# Tuning an antibody against a putative ring-cleaving dioxygenase

The target is a putative ring-cleaving dioxygenase: MGKVLVPHFGVHLSAPEFAALKQRLNDQNISYVDEPYIRFKGSDFEQETFFIADPAGNILEIKTMKHPEKLFD

The starting antibody Fv, numbered sequentially along each chain, is: VH: QVQLKQSGPGLVQPSQSLSITCTVSGFPVSLYRIHWVRQSPGKGLEWLGLILPFGDTDYSPAFISRLSISEDNSKSQVFFKMNSLQADDTAIYFCARNQQGKIRHGAPYWGQGTSVTVSS VL: DIVMTQSQKFMSTTVGDRVSITCKASQNVNNYVAWYQQKPGQSPKLLIYSASNRHTGVPDRFTGSGSGTDFTLTISNMQSEDLADYFCQQLYNYDMWTFGGGTKLEIK

The two are predicted to dock like this:
Amino acid sequence: MGKVLVPHFGVHLSAPEFAALKQRLNDQNISYVDEPYIRFKGSDFEQETFFIADPAGNILEIKTMKHPEKLFD
Amino acid sequence: QVQLKQSGPGLVQPSQSLSITCTVSGFPVSLYRIHWVRQSPGKGLEWLGLILPFGDTDYSPAFISRLSISEDNSKSQVFFKMNSLQADDTAIYFCARNQQGKIRHGAPYWGQGTSVTVSS
Amino acid sequence: DIVMTQSQKFMSTTVGDRVSITCKASQNVNNYVAWYQQKPGQSPKLLIYSASNRHTGVPDRFTGSGSGTDFTLTISNMQSEDLADYFCQQLYNYDMWTFGGGTKLEIK
Repeated sequence: MGKVLVPHFGVHLSAPEFAALKQRLNDQNISYVDEPYIRFKGSDFEQETFFIADPAGNILEIKTMKHPEKLFD
Repeated sequence: QVQLKQSGPGLVQPSQSLSITCTVSGFPVSLYRIHWVRQSPGKGLEWLGLILPFGDTDYSPAFISRLSISEDNSKSQVFFKMNSLQADDTAIYFCARNQQGKIRHGAPYWGQGTSVTVSS
Repeated sequence: DIVMTQSQKFMSTTVGDRVSITCKASQNVNNYVAWYQQKPGQSPKLLIYSASNRHTGVPDRFTGSGSGTDFTLTISNMQSEDLADYFCQQLYNYDMWTFGGGTKLEIK
């Protein structure tokens, strides 16, 4: 079975950085690949996440954790 | 053009498994949410679950114990499997996609449906 | 679960009439409501998203209104091809959709 590779990069931002980026994207009417959504709501791993494409077509996963002290490397 | 085309059996015996393949075209399946919804005369439209970009899944609590959704991006396919079917699982099963990254705008794209009958 | 209720299961109408189909949510869903049309043997067809925005290609005679808990789909100048089932959907909870029970429009 062949595997089709879709380029994908993950970036964790602090809550203020995430909010600022989200605001800039919305102000400029940038289309999301997947608009902001909450995962794992109510748990220690609750996060907000969105996906965007850069000009080269790379997919960036941008997230912020409600409890960033819980991240694992 | 965005298209979703479904396969799968029409007749299933009680306690057996249902497998449906949703083959998509016009978009890379790993970048989009694909939802599964069924429709029956007694219960109308029921949301079953979804697969998110890059393969995470969410399932309705009513189905989580017997439902799995997976995908193969190289084949542009999403796979739906539900175990332990009973007579009240008789329904038309659909795959559907949200509008381009808009998680709250509803689903403009639907597969043609797979009619499933669970015989007693 | 967010329950979406369409109190009228059937509505009789005639060509040229204005028809209003209502949908009530069991809690505030903001404007995150979609409306669908479904004809026999077909998949649901998206008409309205975000309570009041027409999806591409939907005729102007279909309008959506409401917010919070009370939503209405209005068909002005009813046409014979509008004979179908209509149902609402909430997307406030985007990882657990719920749908209204549907309203079937009958001509005459």

All the structures and binding effects described here are computed predictions, not measurements.

## The heavy loops at the hydrophobic patch

What happens on changing heavy leucine 31 to isoleucine and glycine 101 to valine? Leu31 rests against target Ile59, and Gly101 shares a backbone-to-backbone hydrogen bond with target Glu35. Predicted binding is far weaker than for the starting design, which remains the parent. The mutant has no reliable placement on the target. Both new side chains branch close to the backbone and may strain their loops.

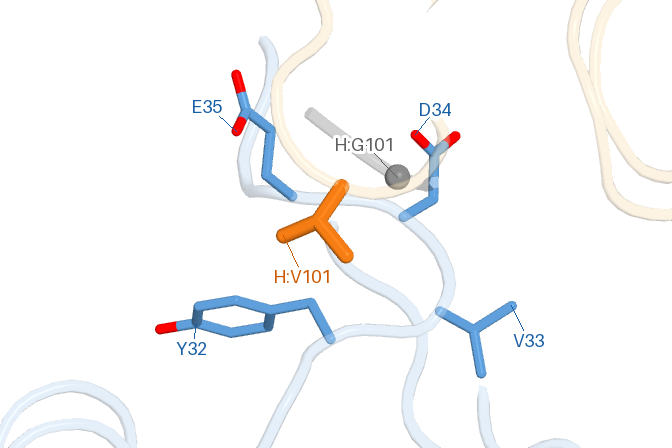
Heavy glycine 101 to valine, with the old residue gray, the new one orange and target Tyr32 through Glu35 blue. Dashes in these pictures mark polar contacts in a single prediction; the description keeps to bonds found in a majority of the models.

How about heavy phenylalanine 54 to asparagine, glycine 101 to arginine and isoleucine 103 to serine? Phe54 sits in a largely hydrophobic patch of target Val6, His8, Phe51 and Ile59, while the other two engage target Glu35. This mutant scores far below the parent, and its binding geometry is uncertain. Losing the aromatic ring is a plausible cause, though any of the mutations could contribute.

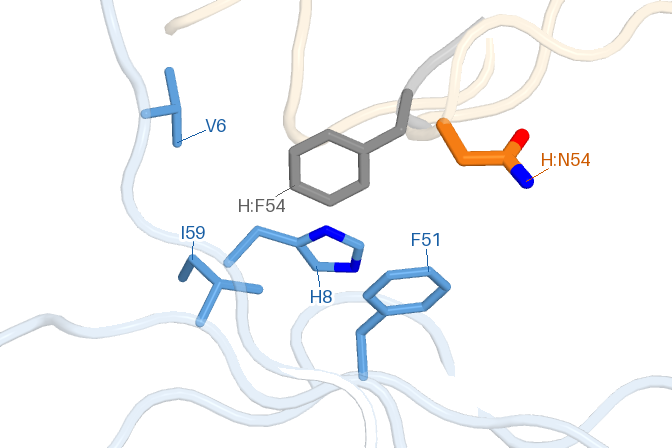
Heavy phenylalanine 54 to asparagine, overlaid on the parent's pose beside target Val6, His8, Phe51 and Ile59.

## Around target Asp34, Glu35 and Tyr37

What follows from heavy leucine 31 to methionine with light tyrosine 94 to leucine? Leu31 contacts target Ile59, while Tyr94 leans on target Tyr37 and hydrogen bonds to the backbone of neighbouring Ile38. Predicted affinity decreases. The new contacts cannot be read reliably, but leucine has neither tyrosine's ring nor its hydroxyl, which may matter.

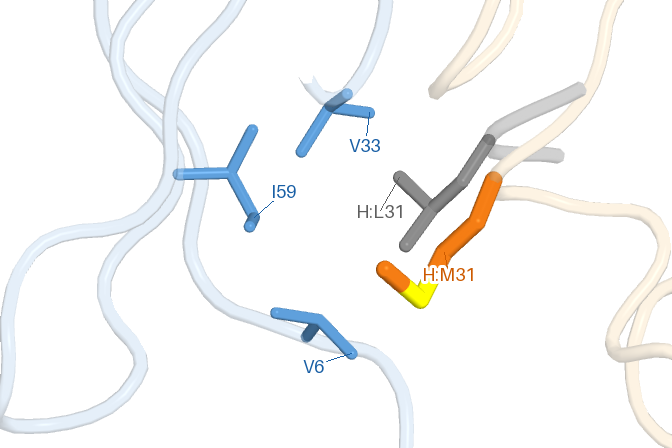
Heavy leucine 31 to methionine, with target Val6, Val33 and Ile59.

What about heavy proline 53 to isoleucine and isoleucine 103 to histidine? Pro53 touches target Asp34, and Ile103 lies against target Glu35, hydrogen bonding to it through its own backbone. The mutant outperforms the parent in silico and replaces it. Ile53 reaches target Phe51 as well as Asp34. His103 spans target Asp34, Glu35 and Tyr37 and hydrogen bonds to the Glu35 backbone, although heavy Arg33 loses some contact with Asp34. A ring that both packs and donates a hydrogen bond probably suits this acidic and aromatic stretch, but neither mutation can be credited alone.

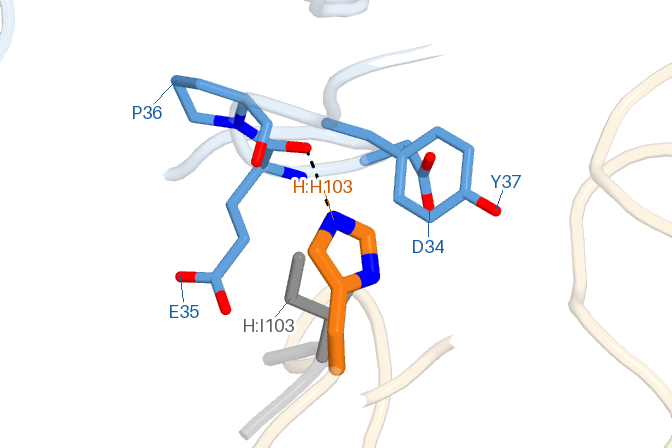
Heavy isoleucine 103 to histidine, with target Asp34 through Tyr37.

How does this parent respond to heavy serine 30 to glycine, heavy arginine 33 to lysine and light tyrosine 94 to arginine? Ser30 grazes target Val6, Arg33 forms a salt bridge with target Asp34, and both Arg33 and Tyr94 contact target Tyr37. Predicted binding is much weaker, and no dependable arrangement emerges. Altering two partners of Tyr37 at once may be responsible.

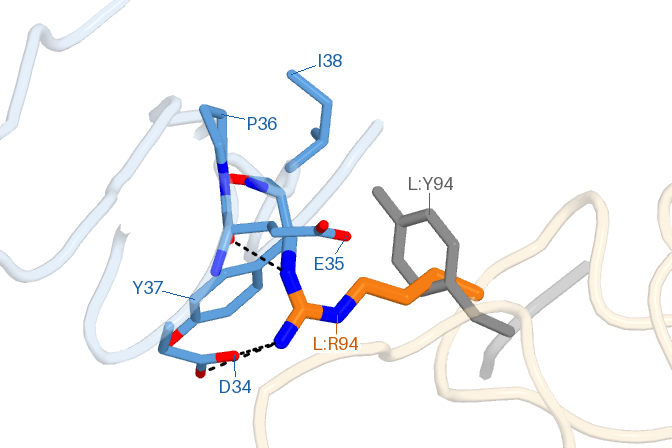
Light tyrosine 94 to arginine, with target Asp34 through Ile38.

And heavy serine 30 to threonine with light tryptophan 97 to tyrosine? Ser30 only brushes target Val6, and Trp97 has no consistent contact. Predicted affinity increases, so both mutations carry forward. Thr30 now sits against Val6, plausibly through its extra methyl group, while Tyr97 could only act indirectly. Light Tyr94 also trades its hydrogen bond to target Ile38 for packing, and heavy His103 leaves target Asp34.

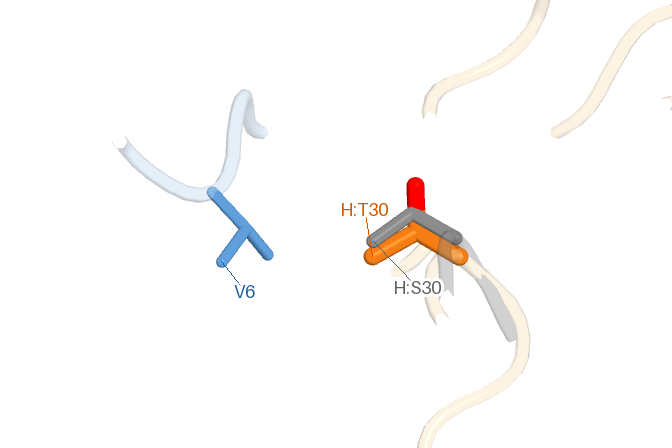
Heavy serine 30 to threonine, with target Val6.

## The second and third heavy loops

What comes of heavy phenylalanine 54 to histidine and threonine 57 to aspartate? Phe54 covers the hydrophobic patch, and the Thr57 backbone hydrogen bonds to target Arg39. The mutant underperforms badly in silico. His54 retains only target Phe51, Asp57 makes no lasting contact, and heavy Leu52 loses Arg39, though heavy Leu31 regains target Ile59. A smaller, more polar ring probably covers the patch poorly, and the losses at Arg39 may add to the cost.

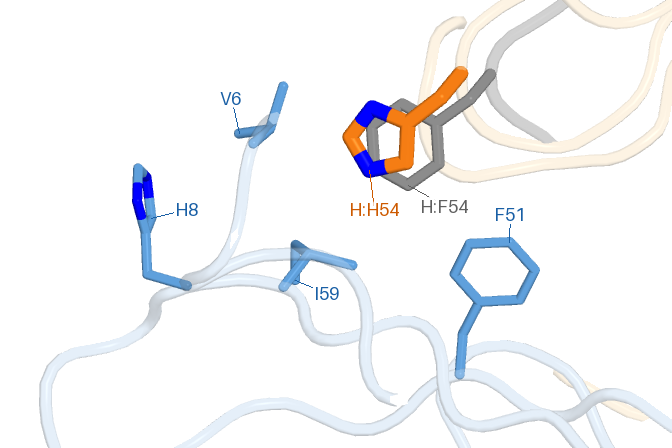
Heavy phenylalanine 54 to histidine, with target Val6, His8, Phe51 and Ile59.

What if the heavy chain takes glycine 55 to proline, aspartate 58 to glutamate and lysine 102 to asparagine? Gly55 has no regular target partner, Asp58 pairs with target Arg39, and Lys102 skims target Glu35. Predicted affinity decreases sharply, leaving the complex too uncertain to interpret. Proline might distort the loop beside heavy Phe54, or the longer glutamate might misalign the salt bridge.

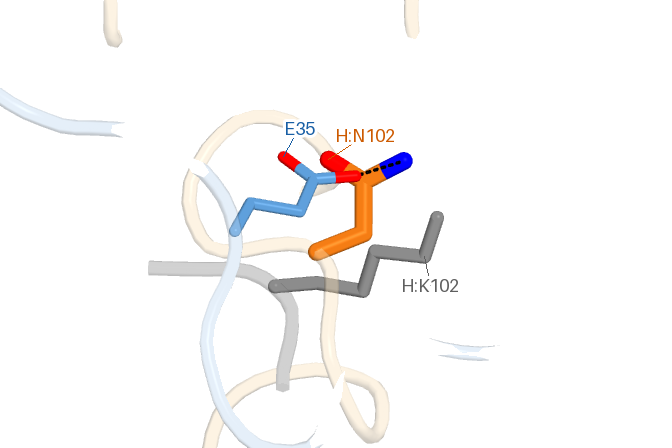
Heavy lysine 102 to asparagine, with target Glu35.

How do heavy threonine 30 to isoleucine, isoleucine 53 to proline and histidine 103 to proline fare? Thr30 meets target Val6, Ile53 meets target Asp34 and Phe51, and His103 hydrogen bonds with target Glu35 and Pro36. The combination scores far below the parent. Pro53 keeps both contacts, but Ile30 only grazes Val6, and heavy Asp56 approaches the similarly charged target Glu61. Pro103 still touches target Glu35 and Tyr37 but cannot donate hydrogen bonds, a likely part of the penalty.

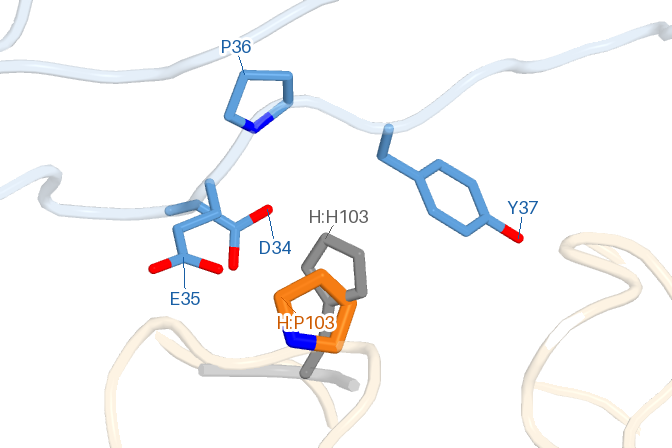
Heavy histidine 103 to proline, with target Asp34 through Tyr37.

## Both chains along the Tyr37 strand

What is the effect of heavy arginine 33 to lysine, leucine 52 to glycine and histidine 103 to phenylalanine? All three touch target Tyr37, and they also engage target Asp34, Arg39 and Glu35, respectively. Predicted binding is far weaker. Lys33 preserves arginine's contacts, but Gly52 holds none, Phe103 lacks histidine's side-chain hydrogen bonds, and heavy Asp56 again nears target Glu61. The gap left by leucine and the missing bonds are reasonable suspects.

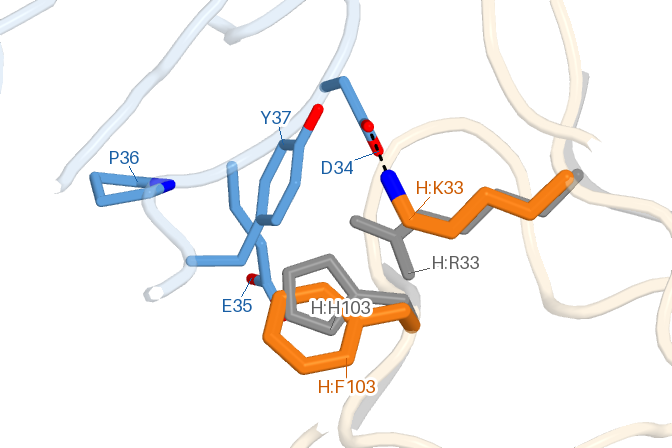
Heavy histidine 103 to phenylalanine and arginine 33 to lysine, with target Asp34 through Tyr37.

What if heavy leucine 52 to glycine comes instead with light tyrosine 94 to histidine? Leu52 lies against target Tyr37 and Arg39, and Tyr94 against target Tyr37 and Ile38. Predicted affinity decreases steeply. His94 keeps both partners and adds a hydrogen bond to the Ile38 backbone, whereas Gly52 loses its contacts. That suggests position 52 needs a side chain to cover the strand.

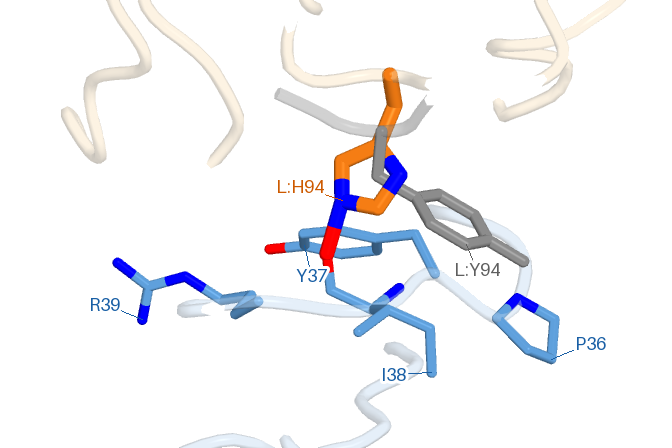
Light tyrosine 94 to histidine, with target Pro36 through Arg39.

Where do heavy lysine 102 to arginine and light tyrosine 94 to phenylalanine lead? Lys102 just reaches target Glu35, and Tyr94 contacts target Tyr37 and Ile38. The mutant scores about level with the parent, which stays. Arg102 forms a salt bridge with Glu35, and Phe94 keeps tyrosine's contacts. The hydroxyl seems dispensable and the bridge of little value, unless their effects cancel.

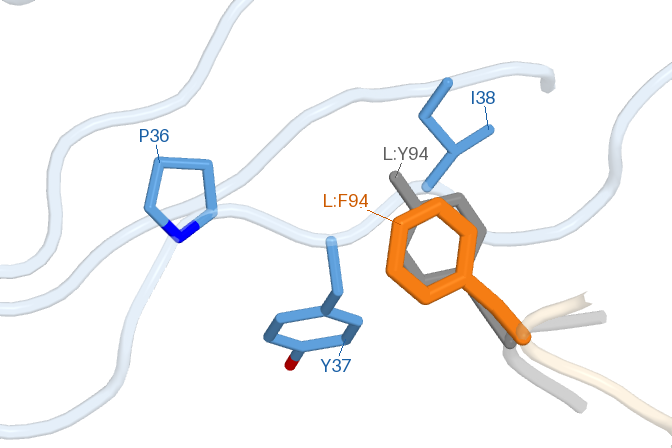
Light tyrosine 94 to phenylalanine, with target Pro36, Tyr37 and Ile38.

What about heavy leucine 52 to lysine, heavy histidine 103 to isoleucine and light asparagine 93 to aspartate? Leu52 covers target Tyr37 and Arg39, His103 engages target Glu35 through Tyr37, and Asn93 has no stable partner. Predicted binding is essentially unchanged, and the parent is kept. Lys52 still reaches Tyr37 but puts positive charge near Arg39, which loses its bonds to heavy Thr57 and Asp58. Ile103 holds only Glu35. A new salt bridge from light Asp95 to target Lys41 and a restored hydrogen bond from light Tyr94 to target Ile38 may compensate.

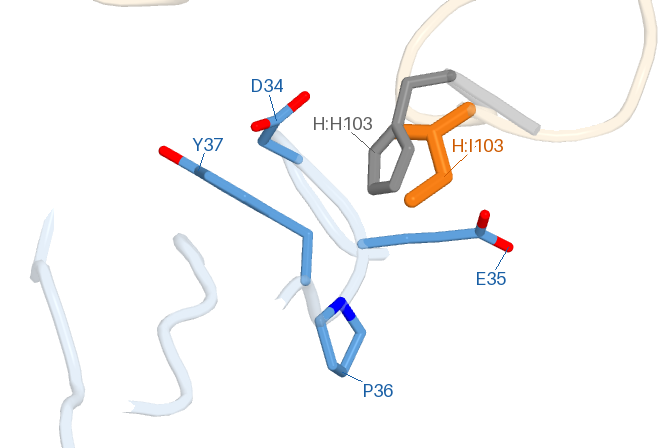
Heavy histidine 103 to isoleucine, with target Asp34 through Tyr37.

## Loop positions in and around the contact area

How does the design take heavy threonine 57 to glycine and lysine 102 to glycine? The Thr57 backbone bonds to target Arg39, and Lys102 brushes target Glu35. This mutant underperforms in silico by a wide margin. Gly57 keeps its bond and Gly102 gains one to the target Val33 backbone, but the antibody shifts, taking heavy Arg33 and Leu52 off target Tyr37 and bringing heavy Asp56 near target Glu61. The glycines may make the loops too flexible.

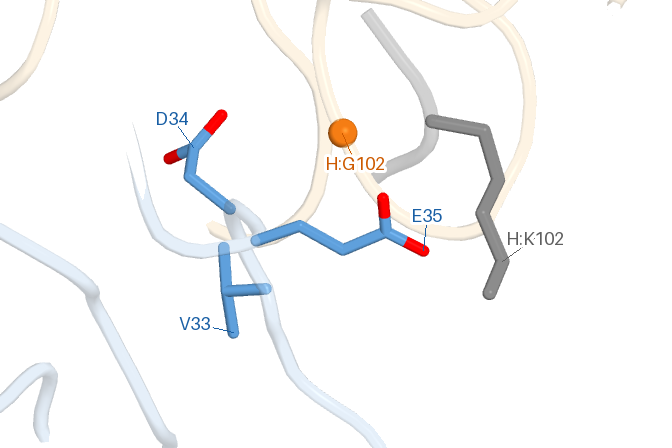
Heavy lysine 102 to glycine, with target Val33, Asp34 and Glu35.

What results from heavy arginine 33 to asparagine, glycine 55 to leucine and glycine 101 to serine? Arg33 engages target Asp34 and Tyr37, Gly101 bonds to the target Glu35 backbone, and Gly55 has no persistent contact. Predicted binding is much weaker, with no trustworthy placement. Neutral asparagine cannot maintain the salt bridge, and replacing either glycine may disturb a loop's shape.

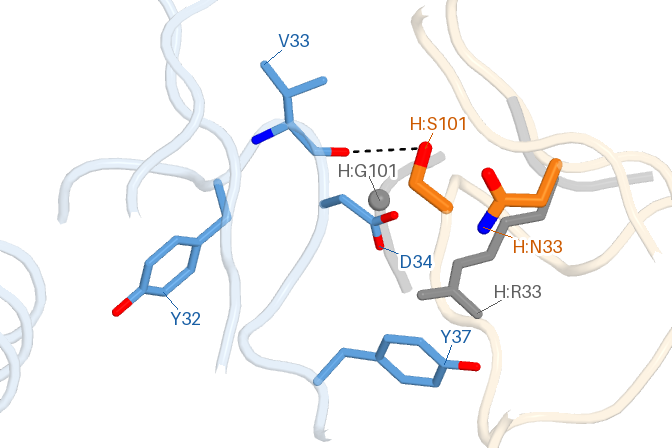
Heavy glycine 101 to serine and arginine 33 to asparagine, with target Tyr32, Val33, Asp34 and Tyr37.

And heavy histidine 105 to glutamate with light asparagine 31 to lysine and light methionine 96 to serine? None of the old residues consistently touches the target. The mutant scores above the parent and succeeds it. The new residues make no steady contact either, while heavy Leu52 loses target Arg39 and heavy His103 loses its bond to target Pro36. The contacts do not explain this gain.

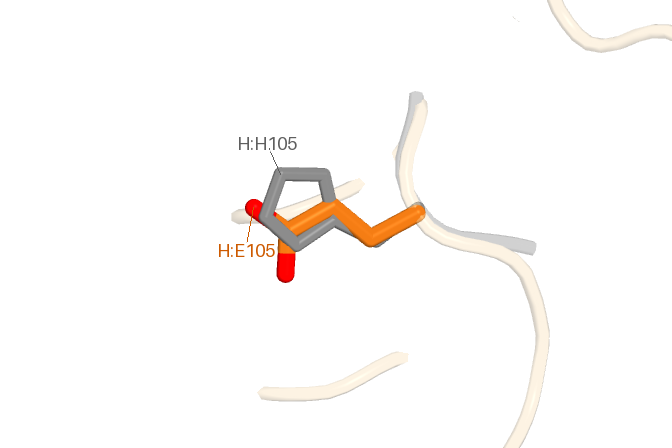
Heavy histidine 105 to glutamate, with no target residue near enough to draw.

## What the target wants from a binder

That last mutant is the best design overall. Its predicted binding is far stronger than the starting design's, and its interface is modelled with moderate confidence. It carries heavy Thr30, Ile53, His103 and Glu105, plus light Lys31, Ser96 and Tyr97.

Its sequence is: VH: QVQLKQSGPGLVQPSQSLSITCTVSGFPVTLYRIHWVRQSPGKGLEWLGLILIFGDTDYSPAFISRLSISEDNSKSQVFFKMNSLQADDTAIYFCARNQQGKHREGAPYWGQGTSVTVSS VL: DIVMTQSQKFMSTTVGDRVSITCKASQNVNKYVAWYQQKPGQSPKLLIYSASNRHTGVPDRFTGSGSGTDFTLTISNMQSEDLADYFCQQLYNYDSYTFGGGTKLEIK

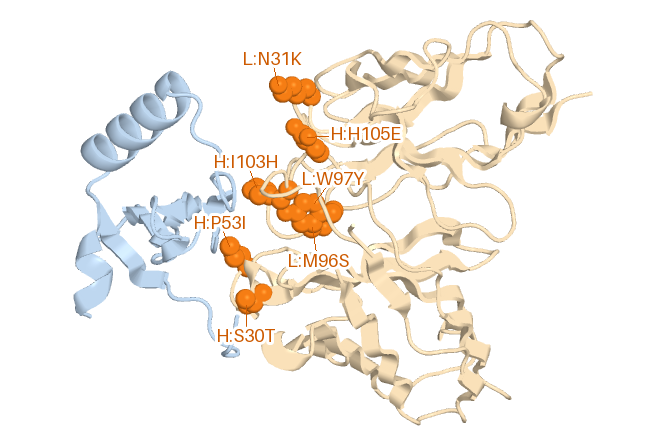
The final complex, with the target pale blue, the binder pale orange and side chains that differ from the start as orange spheres.

The predictions favor hydrophobic cover for target Val6, His8, Phe51 and Ile59, centred on heavy Phe54 and flanked by heavy Leu31 and Ile53. Around target Tyr37, they favor a substantial side chain at heavy 52 and tyrosine or phenylalanine at light 94. Histidine at heavy 103 offers both packing and a hydrogen bond to the target backbone, though isoleucine holds level in one combination.

They also favor complementary charges: heavy Arg33 opposite target Asp34, lysine or arginine at heavy 102 beside target Glu35, and heavy Asp56 and Asp58 around target Arg39.

The changes to avoid appear to be polar replacements for heavy Phe54, glycine at heavy 52, 57 or 102, proline at heavy 103, loss of heavy Gly55 or Gly101, and shifts that bring heavy Asp56 toward target Glu61. Because every mutant combines several mutations, each of these preferences remains an inference.